Side-chain changes in a minibinder against a GST N-terminal domain-containing protein

The target is a GST N-terminal domain-containing protein from Alphaproteobacteria.

Target sequence: MVGKPVLYGATGCGSAVVEAAFILAGMDYDYVDANPWVPSDGLTALQSINPLVQVPTLVLPDGAVMTESVAILLWILDRCPGRLGPGPDEPLRPAFLRWLVYLPAAIYPMYTVRDFVDQWVTGEAAMAELKQSTVNRILLCWKTMEAALRPTPETWMLGTADLTALDLYVGMMTRWTPGRDAIRAVAPGIIAVAERVDRDPRVMALWRRHFPDGYVDS

Starting binder: SELMRRARELLPLMTPSQRKGFSEALEPAVKYGVSEAKFRKLLYHYLRKYFSDEDQERMGVAALFQ

The two are predicted to dock like this:
């Protein structure tokens, strides 16, 4: 296959961490804007290859379609050994995998439910309750991660010499409502890492494009 | 449409970057000829995705869809 991978993405969505990983890996890719809430040729094309119409969706050079942000990140890491995370035989690999998967498996669904409560319940009181319950769960998940990893302003999330895909994901995800101030109250070390990611010159332009006003819902 | 007219009344309440993104979201709805029901669903979810809870409350987003 001679072509570049094709990433379907949208501003402020989970595809942002995939773009960050491509950039930091020095890997070239084509980008298709497929914002789920904005009609476009890109969105129509996404609908034809992913029935859930979710971003990120990656079309590999051989034409295969890959979904799930962490699966895509691991695919990228395999193509830039020694960067963005520990390799398969390194001592930190199990913790890296566990915590990288934790974000889309444990926290991300609560962001989605919080943002779109009308898809789950009806009635103003039920929607308000569900929104609050999911926010409480989001904060509990960040607090749990903070307690387990105990990151500091001088460290990345796993105590590595350089950032990994886990740090990039934290940088992206902590931008989503309820936002970094709410998360800082329960996970100040995690927010310190996220702010350190913000200051990486390789990421700054990308984050400005995805998060121009700071926080967006997932 | 009435919904589109009311949605555009939110523009002065937005930051410059919000206004740019919102205007760009509305234009394709016209080009692609989406139904009023589809436009309503897309608009609702766009506003909830890209505007904080505080901004949505300040802007009266919930009232737009009553």
């Amino acid at each position: 296959m001679v072509g570049k991978p094709v990433l379907y993405g949208a501003t402020g969505c989970g595809s942002a961490v995939v773009e960050a990983a491509f950039i930091l890996a020095g890997m070239d890719y084509d980008y298709v804007d497929a914002n789920p809430w904005v009609p476009s040729d890109g969105l129509t094309a996404l609908q034809s290859i992913n029935p859930l119409v979710q971003v990120p969706t990656l079309v590999l050079p051989d034409g295969a379609v890959m979904t799930e942000s962490v699966a895509i990140l691991l695919w990228i890491l395999d193509r830039c050994p020694g960067r963005l995370g520990p390799g398969p035989d390194e001592p930190l690999r199990p913790a890296f995998l566990r915590w990288l998967v934790y974000l889309p498996a444990a926290i991300y669904p609560m962001y989605t439910v919080r943002d779109f409560v009308d898809q789950w319940v009806t009635g103003e009181a039920a929607m308000a309750e569900l929104k609050q319950s999911t926010v409480n769960r989001i904060l509990l998940c960040w607090k749990t991660m903070e307690a387990a990893l105990r990151p500091t302003p001088e460290t990345w999330m796993l105590g590595t010499a350089d950032l990994t895909a886990l740090d990039l994901y934290v940088g992206m995800m902590t931008r989503w409502t309820p936002g970094r101030d709410a998360i800082r109250a329960v996970a100040p070390g995690i927010i310190a890492v996220a702010e350190r990611v913000d200051r990486d010159p390789r990421v700054m332009a990308l984050w400005r494009r995805h998060f121009p006003d700071g926080y967006v819902d997932s | 449409s009435e919904l589109m007219r009311r949605a555009r009344e939110l523009l002065p309440l937005m930051t410059p970057s919000q206004r740019k993104g919102f205007s760009e979201a509305l234009e394709p709805a016209v080009k692609y000829g989406v139904s009023e029901a589809k436009f309503r669903k897309l608009l609702y979810h766009y506003l909830r995705k890209y505007f904080s809870d505080e901004d949505q409350e300040r802007m009266g987003v919930a009232a737009l869809f009553q």

All structures and binding effects described here are computed predictions, not measurements.

The first design changes the binder's arginine 48 to asparagine, which is predicted to be harmless but no help. Arg48 hydrogen bonds to the backbone of target Asp115 but sits near the like charge of Lys131. Asn48 keeps that bond, rests against Asp115 and adds hydrogen bonds to target Lys131 and Arg114. However, the binder shifts, and despite other new contacts its Tyr32 lets go of target Ser40 and Asp41, so gains and losses may cancel. The starting binder remains the reference, the best design so far.

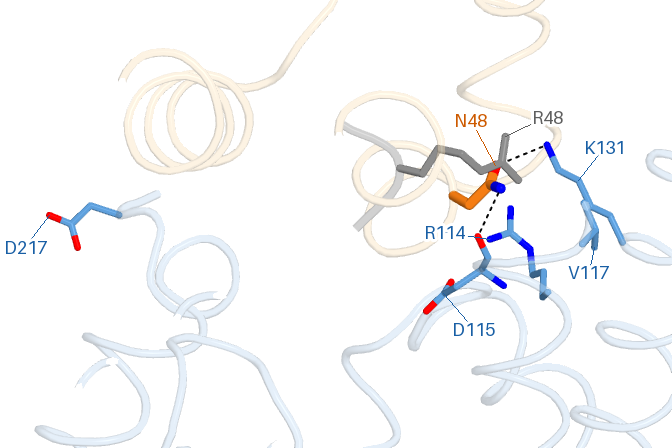
Arginine 48 to asparagine, with the old side chain gray, the new one orange, and target residues including Arg114, Asp115 and Lys131 blue. Only one of the repeated predictions is pictured each time, with dashes for its possible hydrogen bonds; only those that persist from model to model count as bonds in the text.

Changing tyrosine 46 to histidine is expected to reduce affinity. In the reference, Tyr46 lies against target Trp37 and Val38, while the variant has no reliable placement. A smaller, more polar ring probably covers this hydrophobic loop less well, and tyrosine stays.

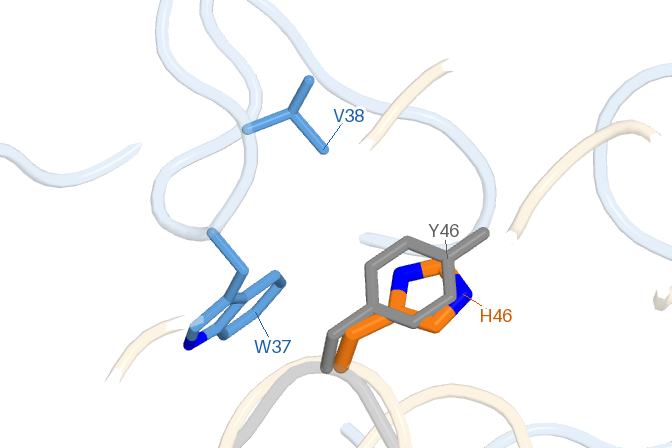
Tyrosine 46 to histidine, overlaid on the reference pose beside target Trp37 and Val38.

With lysine 49 changed to phenylalanine, the modelled interface improves greatly. Lys49, in the binder's third helix, touches target Trp37 and hydrogen bonds to the backbones of Gly12, Asp217 and Ser218. Phe49 gives up those bonds and nestles against target Gly12, Cys13 and Trp37, suggesting that this spot prefers a nonpolar ring to a flexible charged chain. This design becomes the reference.

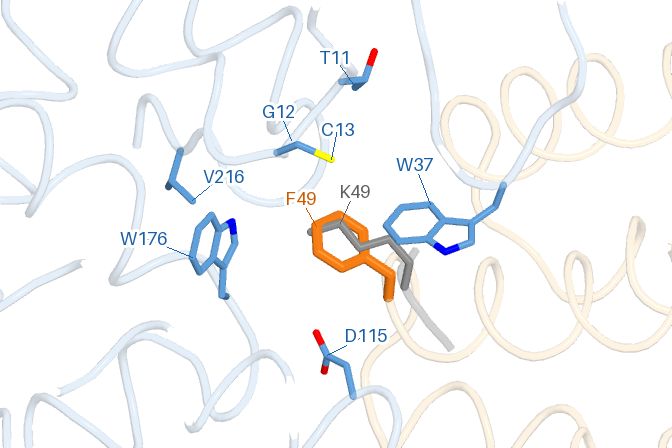
Lysine 49 to phenylalanine, among target Gly12, Cys13, Trp37 and Trp176.

Changing phenylalanine 49 to isoleucine is predicted to be very harmful. No dependable binding mode emerges to replace the ring's packing with target Gly12, Cys13 and Trp37. Hydrophobicity alone seems insufficient, perhaps because isoleucine lacks the reach and flat face. Phe49 is kept.

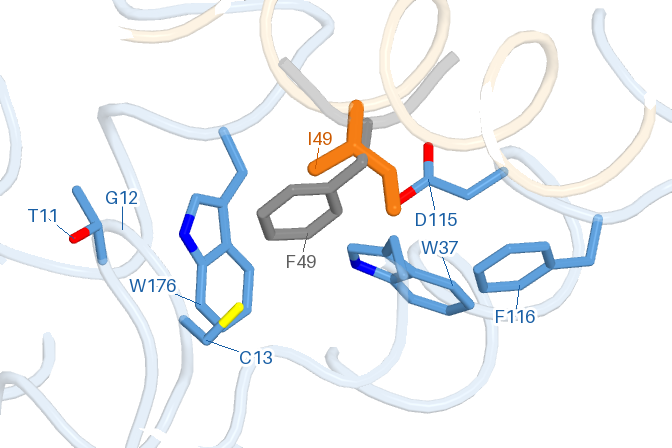
Phenylalanine 49 to isoleucine, near target Gly12, Cys13 and Trp37.

When tyrosine 46 goes to isoleucine, the modelled interface deteriorates sharply. The binder's position becomes uncertain, so the new contacts cannot be read. Taken with histidine, this suggests that target Trp37 and Val38 favor a large aromatic partner, and Tyr46 remains.

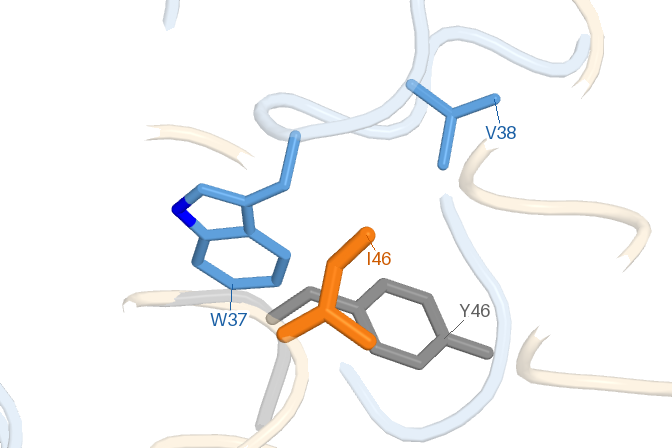
Tyrosine 46 to isoleucine, superimposed on the reference pose with target Trp37 and Val38.

Serine 17 to tyrosine is expected to reduce affinity substantially. Ser17, in the binder's second helix, touches target Pro212 and hydrogen bonds to Asp213. The variant does not dock convincingly, possibly because a bulky ring cannot fit where the short hydroxyl side chain does. Serine stays.

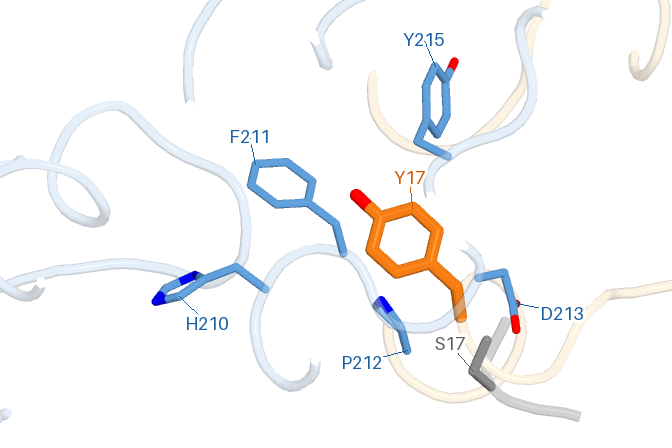
Serine 17 to tyrosine, beside target Phe211, Pro212 and Asp213.

The next design takes leucine 42 to arginine and is predicted to be strongly harmful. Leu42 covers target Trp37 and Pro39, whereas the arginine variant yields no trustworthy complex. Putting a charge against those nonpolar rings is probably costly, and the change is dropped.

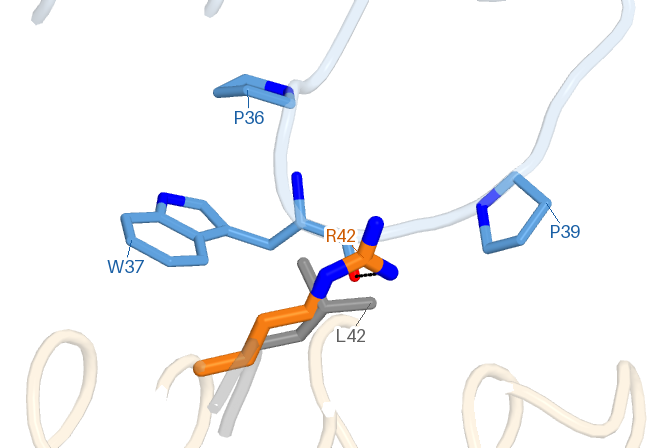
Leucine 42 to arginine, with target Pro36, Trp37 and Pro39.

Changing glutamine 18 to phenylalanine makes the modelled interface deteriorate severely. Gln18 only grazes target Asp213, and the variant has no settled placement, so the contacts do not explain the loss. The reference is unchanged.

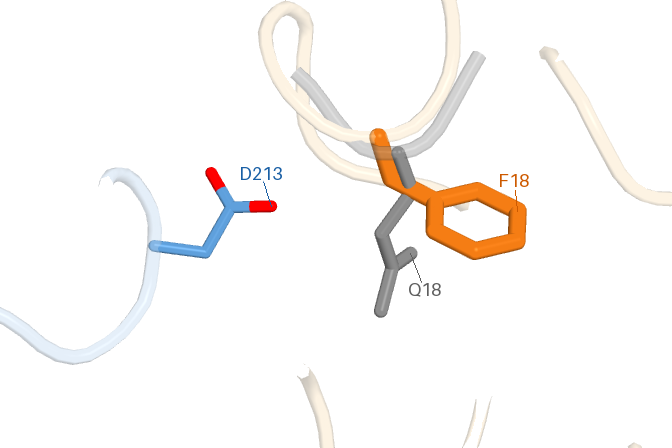
Glutamine 18 to phenylalanine, near target Asp213.

Tyrosine 50 to histidine is expected to reduce affinity greatly. Tyr50 lies against target Thr11 and Trp37 and hydrogen bonds to Asn35 and the Thr11 backbone. Histidine is probably too short to do both jobs, though the variant's geometry is too uncertain to confirm this. Tyrosine is retained.

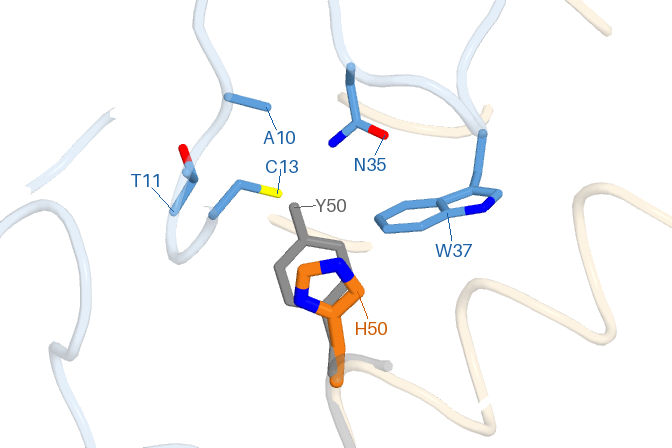
Tyrosine 50 to histidine, overlaid on the reference pose with target Thr11, Asn35 and Trp37.

Taking tyrosine 50 to arginine is also predicted to be very harmful. The binder again cannot be placed reliably. Arginine has length and hydrogen bond donors, but presumably cannot mimic a rigid, neutral ring beside target Thr11, Asn35 and Trp37. The reference stands.

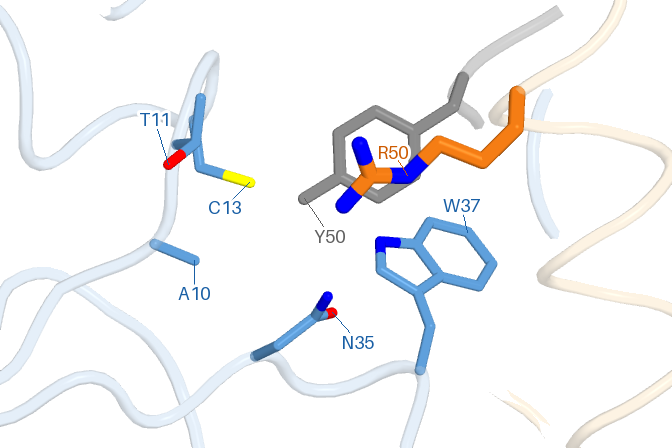
Tyrosine 50 to arginine, beside target Thr11, Asn35 and Trp37.

With glutamine 18 changed to isoleucine, the modelled interface deteriorates heavily. There is no credible bound arrangement, and glutamine's faint contact with target Asp213 again explains little. Since both replacements are hydrophobic, the position may need a polar residue. Gln18 stays.

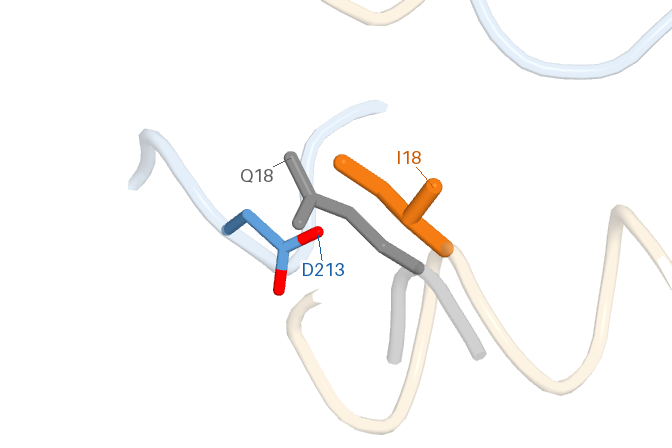
Glutamine 18 to isoleucine, near target Asp213.

A large reduction in affinity is expected from changing phenylalanine 49 to arginine. The ring that meets target Gly12, Cys13 and Trp37 is gone, and the binding mode becomes doubtful. As with lysine, a long positive side chain seems a poor match here, so phenylalanine remains.

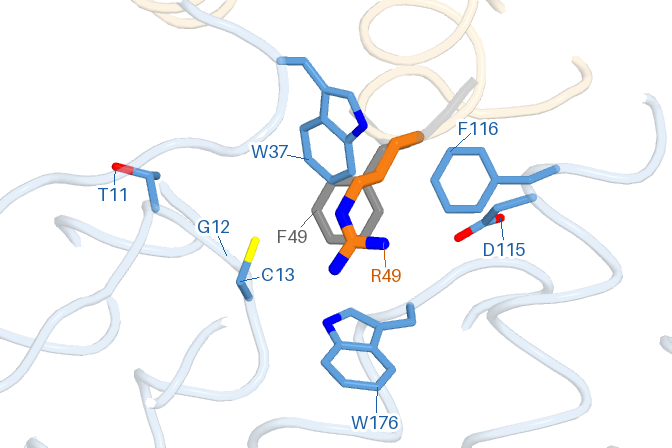
Phenylalanine 49 to arginine, superimposed on the reference pose near target Gly12, Cys13 and Trp37.

Arginine 48 to asparagine, now made alongside Phe49, is predicted to be helpful. In this reference, Arg48 bonds to the backbones of target Arg114 and Asp115 but lies near the positive charges of Arg114 and Lys131. Neutral Asn48 hydrogen bonds to all three, reaching Arg114 through its own backbone, and likely relieves the repulsion. The binder's Phe49 also gains packing with target Asp115 and Trp176, while its His45 leaves target Gln119. This time binder Tyr32 keeps its contacts, which may be why the same change fares differently. This design becomes the reference.

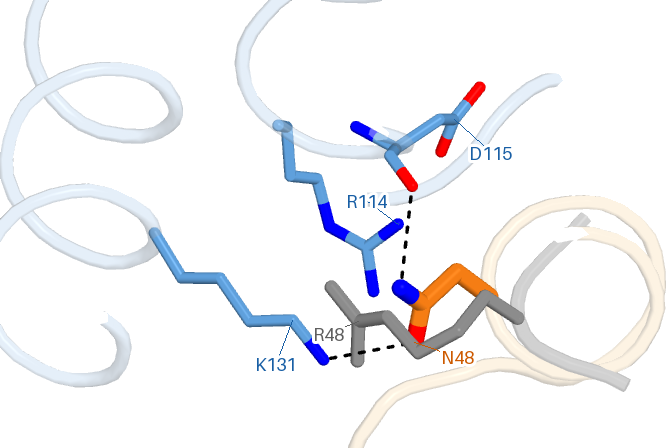
Arginine 48 to asparagine, with target Arg114, Asp115 and Lys131.

Changing proline 28 to alanine is expected to enhance affinity greatly. Pro28 rests on target Val38 and Pro39, which Ala28 hardly reaches, so local contact does not account for the gain. Proline disrupts helical hydrogen bonding, and alanine may let the second helix settle better. Elsewhere, binder Tyr44 now meets target Val117, and binder Gln66 hydrogen bonds to target Glu124. The change is carried into the reference.

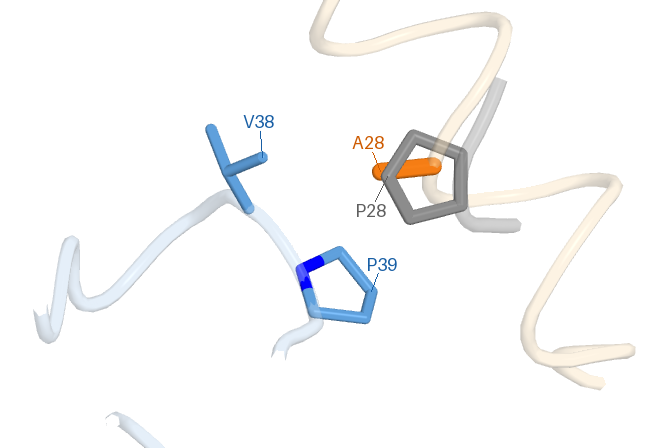
Proline 28 to alanine, beside target Val38 and Pro39.

When tyrosine 50 goes to lysine, the modelled interface deteriorates sharply. Lys50 finds no lasting partner in place of target Thr11, Asn35 and Trp37. Binder Phe49 also loses packing with target Gly12 and Trp176, as does binder Thr15 with target Asp213, and a new backbone bond from binder Phe51 to target Arg114 evidently does not compensate. Tyr50 may therefore help seat its neighbor, and it is kept.

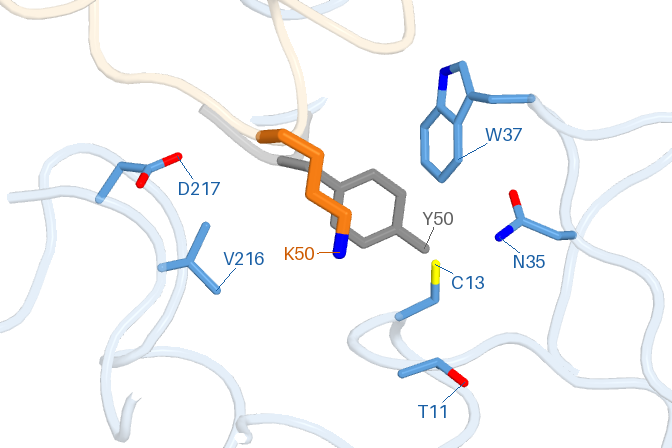
Tyrosine 50 to lysine, near target Thr11, Asn35 and Trp37.

The best design overall combines lysine 49 to phenylalanine, arginine 48 to asparagine and proline 28 to alanine. Its interface is modelled with confidence and improves greatly on that of the starting binder.

Final binder: SELMRRARELLPLMTPSQRKGFSEALEAAVKYGVSEAKFRKLLYHYLNFYFSDEDQERMGVAALFQ

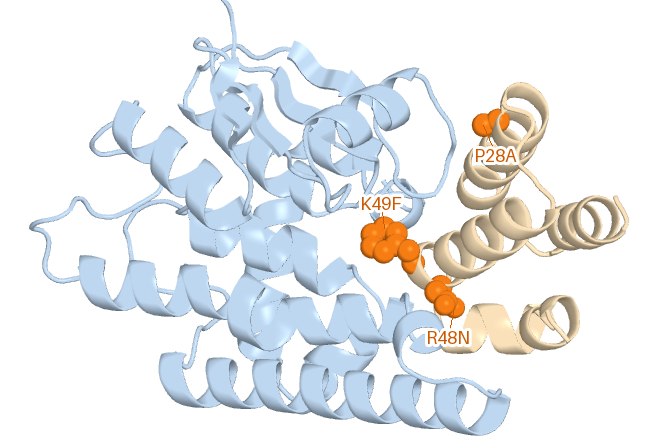
The final complex, with the target pale blue, the binder pale orange and the side chains that differ from the start as orange spheres.

The predictions favor a binder whose third helix surrounds target Trp37 with nonpolar and aromatic side chains: leucine at 42, tyrosine at 46, phenylalanine at 49 and tyrosine at 50, the last also bonding to target Thr11 and Asn35. Beside this core, they favor a neutral hydrogen bonding residue at 48, facing target Arg114 and Lys131, at least once Phe49 is present. In the second helix they prefer a small polar residue at 17, glutamine at 18 and alanine over proline at 28. The binder's Thr15, Tyr32, His45 and Asp53 add polar contacts with target Asp213, Asp41, Asp118 and Arg114 respectively, although no design tests them.

The predictions argue against positive charges at 42, 49 or 50, against trading the core's large rings for histidine or isoleucine, and against bulk at 17 or hydrophobic side chains at 18.